# A nanobody against the Fe-S cluster assembly protein HesB

The target is HesB from Streptosporangiaceae, possibly a single domain of the protein: MLTLTDNAVAAIRDLMVGEDVPADAGLRIAPKEDQAGTLEVSLASTPFEGDQVVEKEDVRVFVAQDAVQVLDDKSLDAQPGTPGHPTFRLNRRA

The starting binder is a nanobody of 113 residues: QVQLQESGGGLVQPGGSLRLSCAASGTGAGSRSAGWYRQAPGKERELVASIARLGLVQYAESVEGRFTISRDNVKNTLYLQMNSLKPEDTAMYYCRDLDTGSWGQGTQVTVSS

In silico complex, binder last:
């Protein structure tokens, strides 16, 4: 199952506050249509049917069903980017 | 329409570095999903690195740890920093807007002693 670093939790929390979203909202990760091997990331107010829900502290990440296996051995990390634009990265877990 | 223009390619020795740029212009230029692809002679075009709209970056295994994708949302420019270059990295490098599918014209990178 995908894990979240403390940096990722902080970055997601900041995105949620800036967007004034519902309490059940989360960051959704799914395969990008027509772009094999790439993932798209969006904010979703609720998980889609079949999504894996990963929760840490007060943040949620929704993993689309067809991305679950790809992310199973990964950790989601983040770094500060340009203000308001964090950079997220997937690292393989040891 | 979005127009993409690559620059920064050239001839470099093994172990060297290059920084590719991709300037986006036209209506709708801004934060979006984008990526770098490359094509070596006789091979299919392959994804090298991508960055999603909310900033998720991904890399091909062959370049991970050596290449860094980034972007400047003010200048609407996508970058690829290529370090520790190898002869195997020799290819035409293309920038792509992943939301529209548009391609740039490409910039040649040649790594040779």

The structures and all effects on binding described here come from computer prediction, not from experiment. Numbering runs sequentially along each chain and follows no antibody scheme.

## The site

The target offers hydrophobic strand residues, including L39, V41, L43, F88 and L90, with helix residues L15 and E19 nearby. A more polar loop carries K32, D34, Q35, G37 and T38.

In the starting design, the binder's CDR2 loop meets the strands through residues 54 to 58, while R96, L98 and D99 of its CDR3 face the polar loop. Each candidate is made from the incumbent, the best design so far, and compared with it.

## CDR2 at the strands, CDR3 at the polar loop

Candidate 1 combines L54→Y and L98→N. Binder L54 rests against target V41, S42 and L43, and binder L98 against target K32 and Q35. The pair is predicted to strengthen binding greatly, and both mutations are carried forward.

Y54 keeps the leucine's partners and also reaches target L15. N98 stays against target K32 and adds a backbone hydrogen bond to it. Binder R96 trades its hydrogen bond to target Q35 for a salt bridge with D34, and framework residues Y37 and W103 now meet Q35. The binder's D99 loses its salt bridge to target K32, and its L56 leaves target L39. The ring plausibly covers more hydrophobic surface, while asparagine may suit the polar loop, but the credit cannot be divided.

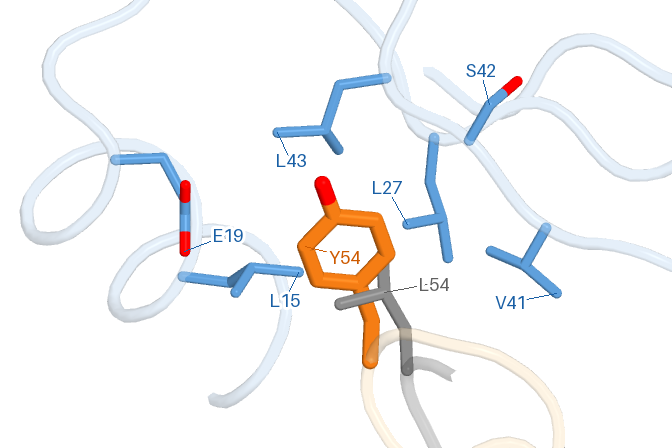
L54→Y, with the old side chain in gray, the new one in orange, and target residues including L15, V41 and L43 in blue. These views use one predicted model apiece and draw its polar contacts as dashes; a bond that most other predictions lack is treated as absent in the text.

Candidate 2 carries Y54→R and L56→I. Binder Y54 touches target L15, V41, S42 and L43, and binder L56 lies among target V41, F88, R89 and L90. This is a far poorer predicted binder, and the incumbent stays. The model cannot place it reliably, so there are no new contacts to read. A charge on a largely nonpolar patch and a differently branched side chain at 56 could both contribute.

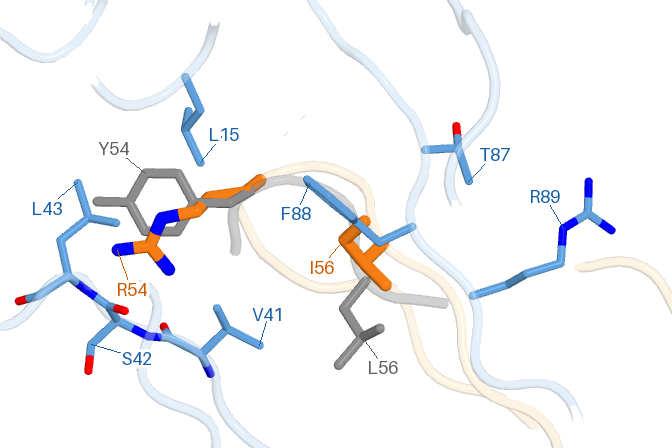
Y54→R and L56→I, laid onto the earlier pose beside target L15, V41, L43 and F88.

Candidate 3 repeats Y54→R, now with L56→M, replacing the same ring at target L15 and the same leucine at target F88. Binding is again predicted to weaken sharply, with no dependable arrangement of the complex. Flexible methionine does not rescue the design, which casts suspicion on the shared arginine without isolating it.

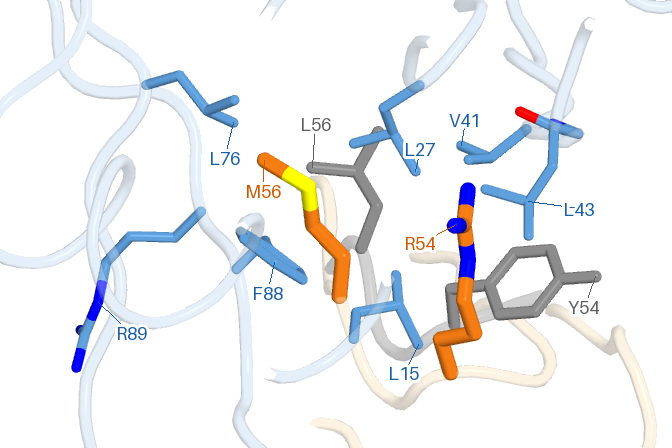
Y54→R and L56→M, superimposed on the earlier pose near target L15, V41, L76 and F88.

Candidate 4 makes the single mutation G55→Q. The binder's glycine forms a backbone-to-backbone hydrogen bond with target F88. The candidate is expected to be a weaker binder and is set aside. Q55 leans on target T87, but the backbone bond is gone. Binder Y54 gains target L27 and F88, while binder L56 loses target R89. Glycine probably permits a backbone shape that pairs with F88, and the added side-chain contacts do not appear to compensate.

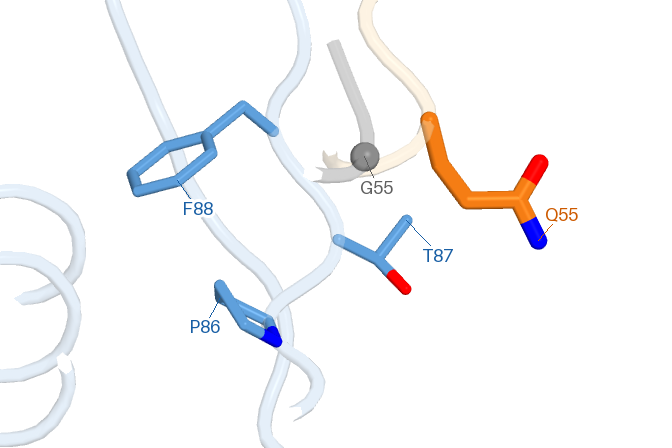
G55→Q beside target P86, T87 and F88.

Candidate 5 introduces Y54→W and R96→W. The binder's tyrosine spans target L15 and V41 to L43. Its arginine pairs with target D34 and touches Q35, though it sits near the like charge of K32. A large loss of binding is predicted, and the nanobody's placement becomes uncertain. Tryptophan cannot form the salt bridge at 96 and may be too bulky at 54; either could account for the result.

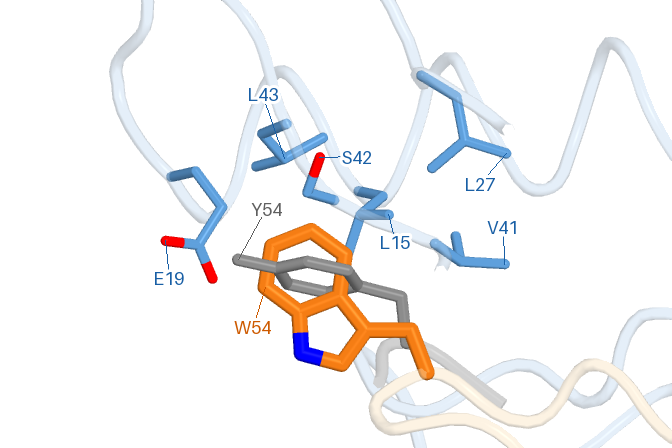
Y54→W among target L15, E19, L27, V41 and L43.

Candidate 6 changes only Q58→Y. Binder Q58 hydrogen-bonds to the backbone of target G37 and L39 and also lies against L39. This mutation alone is predicted to weaken binding greatly. No trustworthy complex emerges. The likely reason is that glutamine's slim amide, both a donor and an acceptor, matches the exposed backbone in a way that a rigid phenol ring cannot.

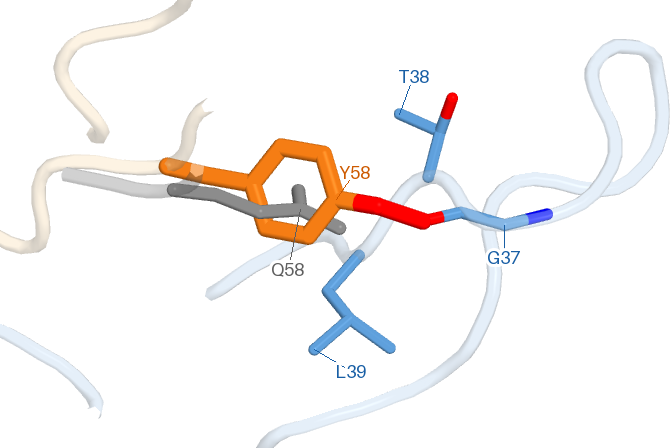
Q58→Y next to target G37, T38 and L39.

In candidate 7, Y54→V and L56→V replace two binder side chains that share target V41 and extend to L15 and L90, respectively. The result is a much poorer predicted binder, without a settled position on the target. Both sites remain hydrophobic, so that property alone seems insufficient. Valine probably lacks the reach needed at one or both.

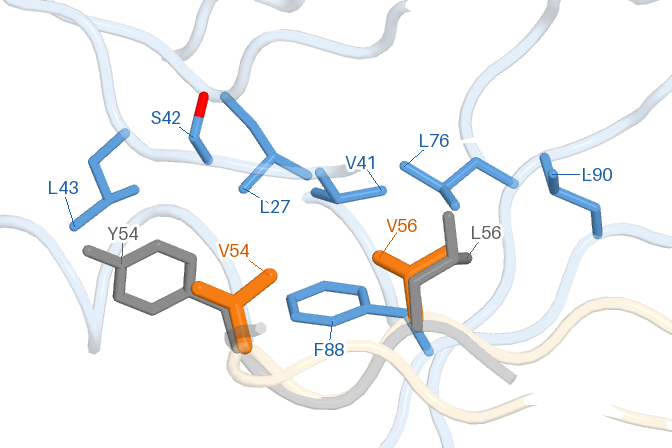
Y54→V and L56→V with target V41, L43, F88 and L90.

Candidate 8 pairs R53→L with L56→V. Binder R53 only grazes target V41, whereas binder L56 contacts target V41, F88, R89 and L90. It is expected to be a far weaker binder, and its contacts cannot be read reliably. Y54 is intact this time, so shortening L56 is a plausible cause, although R53 may matter to the shape of the loop.

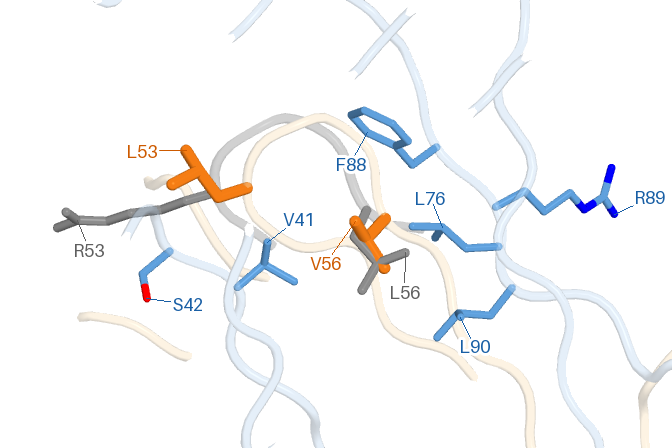
R53→L and L56→V near target V41, S42, F88 and L90.

## Position 57 and its CDR2 neighbours

Candidate 9 carries V57→Y. The binder's valine sits against target T87, and its backbone hydrogen-bonds to that of target F88. The mutation is predicted to strengthen binding, and Y57 joins Y54 and N98 in the incumbent. Tyrosine keeps the same partners, so the contacts do not explain the gain. Its broad ring may simply cover the surface around T87 more fully.

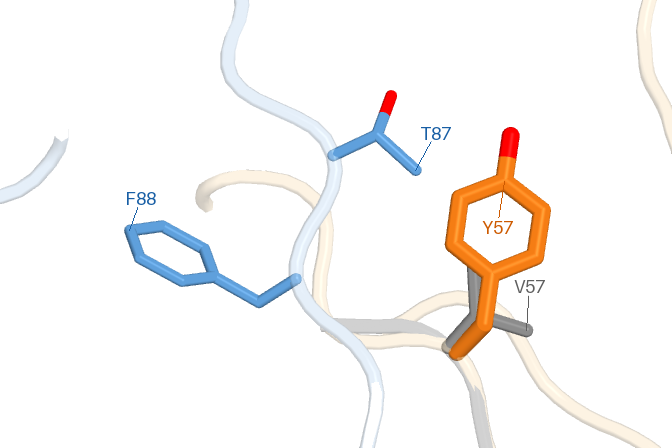
V57→Y alongside target T87 and F88.

Candidate 10 combines S50→R and Y57→F. Binder S50 brushes target T38, and binder Y57 holds the T87 contact and the F88 backbone bond. Predicted binding weakens severely, and the model finds no convincing fit. Phenylalanine removes only a hydroxyl, while arginine adds considerable length and a charge. Crowding at 50 is therefore the likelier explanation, though neither mutation is tested alone.

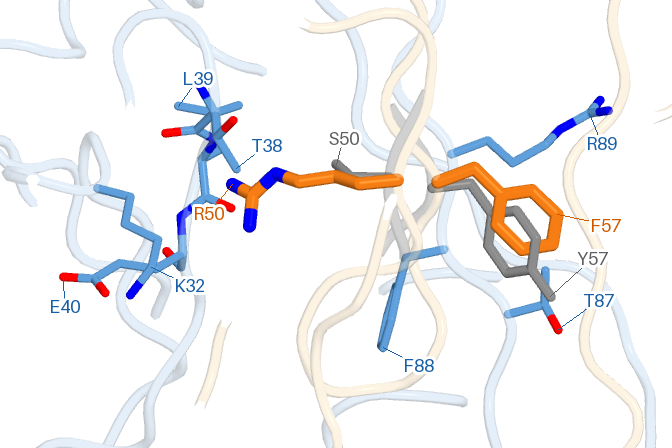
S50→R and Y57→F, placed on the earlier pose with target K32, T38, T87 and F88.

Candidate 11 brings Y57→W and R96→H, altering the binder's ring at target T87 and its salt bridge to target D34. It is a poorer predicted binder, and neither mutation is kept. W57 retains the T87 contact and F88 backbone bond and adds target R89. H96 touches and hydrogen-bonds to target Q35, which binder W103 no longer meets. Losing the salt bridge may outweigh any benefit of the larger ring, but tryptophan could carry its own cost.

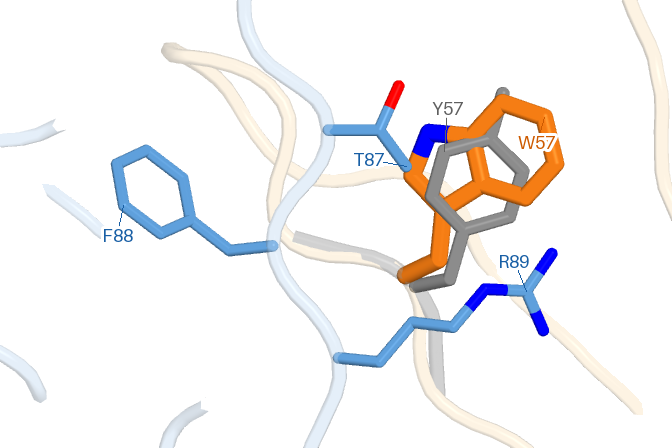
Y57→W with target T87, F88 and R89.

Candidate 12 makes L56→W and Q58→Y. The binder's leucine nestles among target V41, F88 and L90, and its glutamine bonds to the backbone of target G37 and L39. A much weaker binder is expected, with no well-defined complex. Q58→Y already had this effect alone, so the candidate says little about tryptophan at 56.

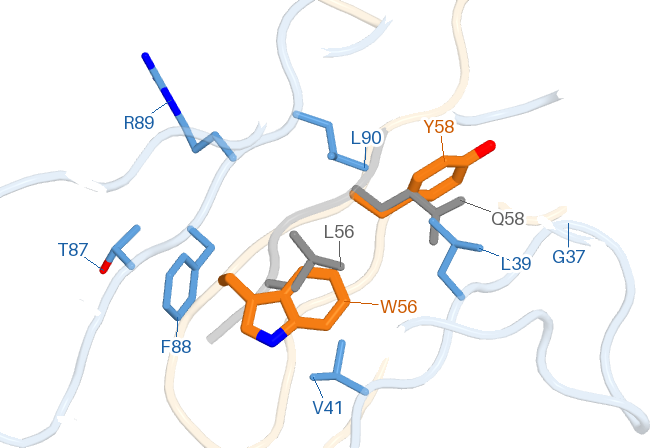
L56→W and Q58→Y, overlaid on the earlier pose near target G37, L39, V41 and F88.

## Around the rim and across the CDR loops

Candidate 13 introduces T100→S in CDR3, where the binder's threonine has no lasting contact with the target. Predicted binding is essentially unchanged, and the incumbent keeps T100. Serine finds no steady partner either, so the missing methyl group probably matters little to the interface.

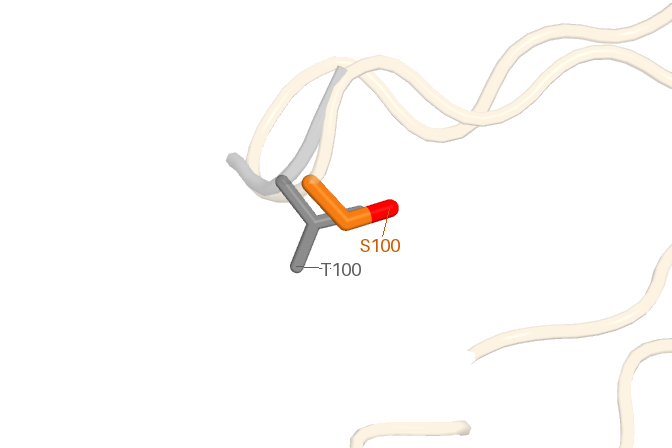
T100→S, with no target residue near enough to be drawn.

Candidate 14 joins S50→Y to L56→D. Binder S50 makes glancing contact with target T38, while binder L56 lies against target V41, F88 and L90. Together they are predicted to weaken binding drastically, leaving the binding geometry unresolved. Burying a carboxylate among nonpolar side chains is usually costly, and tyrosine may also be too large for position 50.

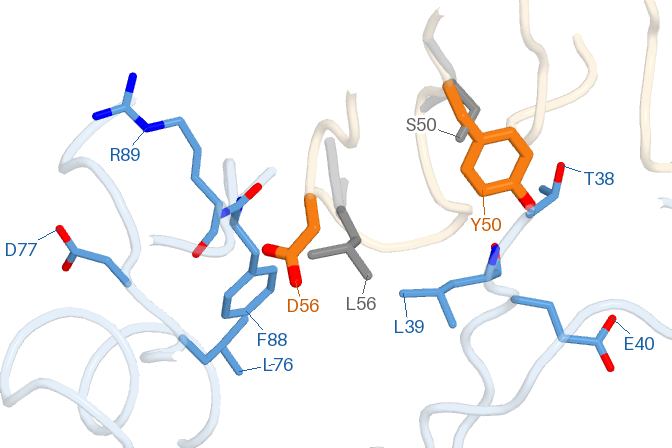
S50→Y and L56→D, laid onto the earlier pose beside target T38, L39, L76 and F88.

Candidate 15 has S50→R and N98→T. The binder's serine lies at the edge of target T38, and its asparagine touches target K32 and makes a backbone hydrogen bond to it. This is a far poorer predicted binder, with no reliable placement. Both candidates containing R50 fare alike, which suggests that arginine fits badly here, although an effect of threonine cannot be excluded.

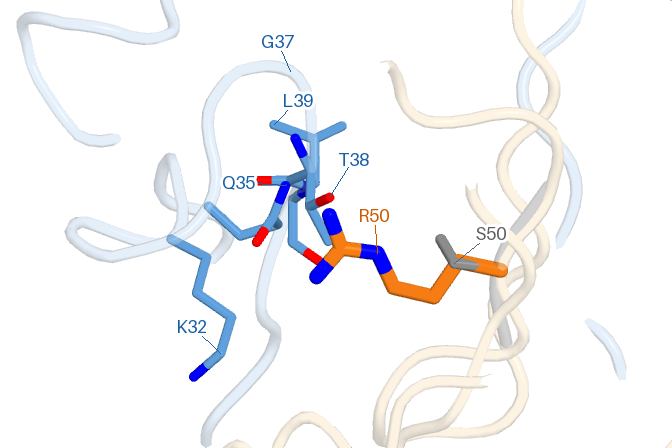
S50→R, superimposed on the earlier pose among target K32, Q35, T38 and L39.

Candidate 16 carries Y54→Q and N98→Y, changing the binder's contacts with target L15 and V41 to L43 on one side and target K32 on the other. It is expected to bind much more weakly, and the complex is too uncertain to interpret. The swap puts an amide on the hydrophobic patch and a large ring at the polar loop, plausibly mismatching one or both.

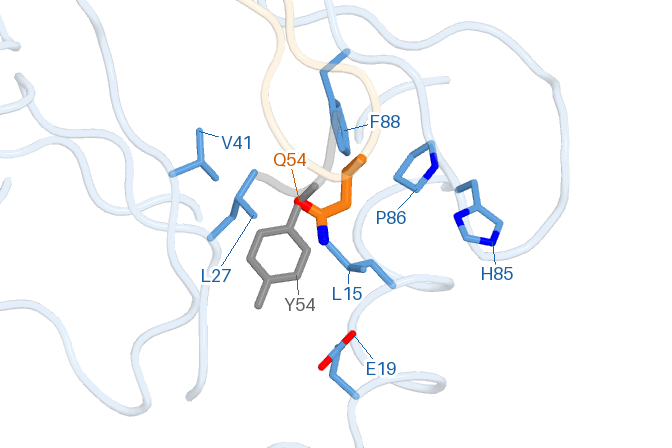
Y54→Q, placed on the earlier pose near target L15, E19, V41 and F88.

Candidate 17 combines R53→V and G55→I. Binder R53 skims target V41, and binder G55 pairs with the backbone of target F88. The mutations are predicted to weaken binding greatly, and no clear binding mode remains. As with glutamine at 55, a side chain may disturb the backbone pairing, though the loss of R53 could also contribute.

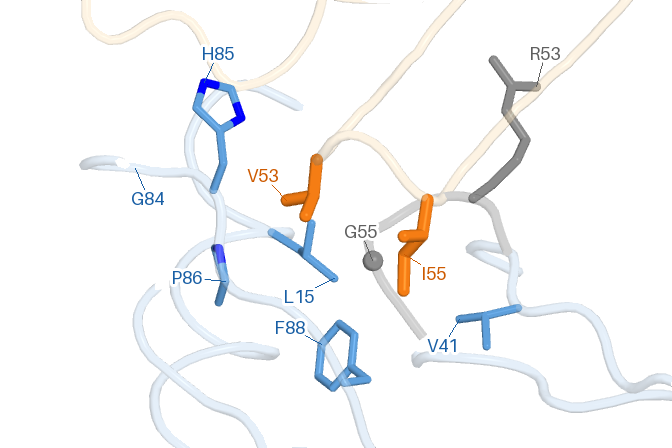
R53→V and G55→I with target V41, H85, P86 and F88.

Candidate 18 makes S31→L in CDR1 and S50→A in CDR2. Binder S31 has no steady target partner, and binder S50 only lightly meets target T38. The candidate is a better predicted binder and becomes the incumbent. Neither L31 nor A50 holds a persistent target contact, so the contacts leave the gain unexplained. An indirect effect on loop shape is possible from either mutation.

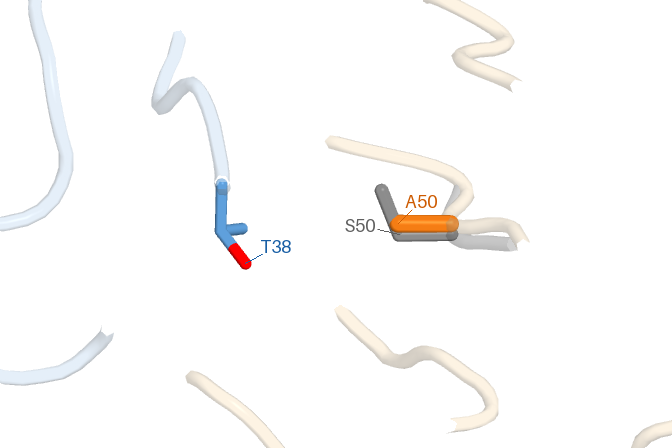
S50→A near target T38.

## The interface as a whole

The best design overall is candidate 18: QVQLQESGGGLVQPGGSLRLSCAASGTGAGLRSAGWYRQAPGKERELVAAIARYGLYQYAESVEGRFTISRDNVKNTLYLQMNSLKPEDTAMYYCRDNDTGSWGQGTQVTVSS

It carries S31→L, S50→A, L54→Y, V57→Y and L98→N. It is expected to be a far stronger binder than the starting nanobody, and its interface is modelled with confidence. In this complex, binder Y54 also reaches target E19, binder Y57 touches target R89, and binder A52 meets target V41. Framework residues Y37 and W103 lie against target Q35, and Y37 hydrogen-bonds to target T38.

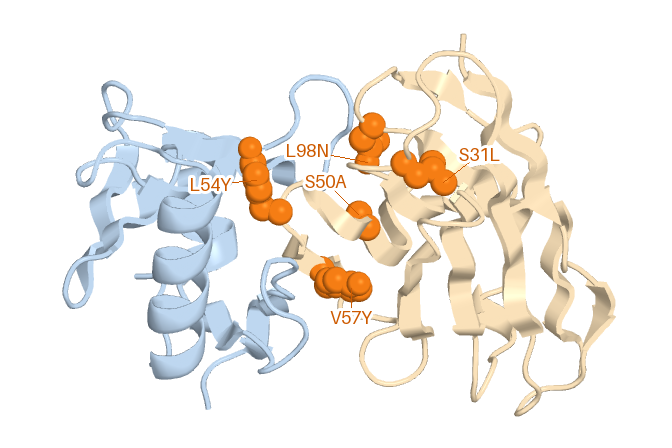
The whole final complex, with the target in pale blue, the binder in pale orange, and side chains that differ from the start as orange spheres.

The predictions favor an interface carried by binder residues 54 to 58. Tyrosine at 54 spans target L15 and V41 to L43, and leucine at 56 fits among target V41, F88 and L90. Glycine at 55 and tyrosine at 57 pair with the backbone of target F88, while glutamine at 58 bonds to the backbone of target G37 and L39. At the polar loop, the favored design has arginine at 96 opposite target D34 and asparagine at 98 beside target K32. Position 50 appears to suit a small residue.

The clearest predicted things to avoid are glutamine at 55 and tyrosine at 58, each tested alone. Paired mutations also argue, less directly, against charged or shorter side chains at 54 and 56, bulk at 50, and giving up the salt bridge at 96. Extra side-chain contacts do not improve predicted binding here when they come with the loss of the backbone bond from 55 or the salt bridge to target D34.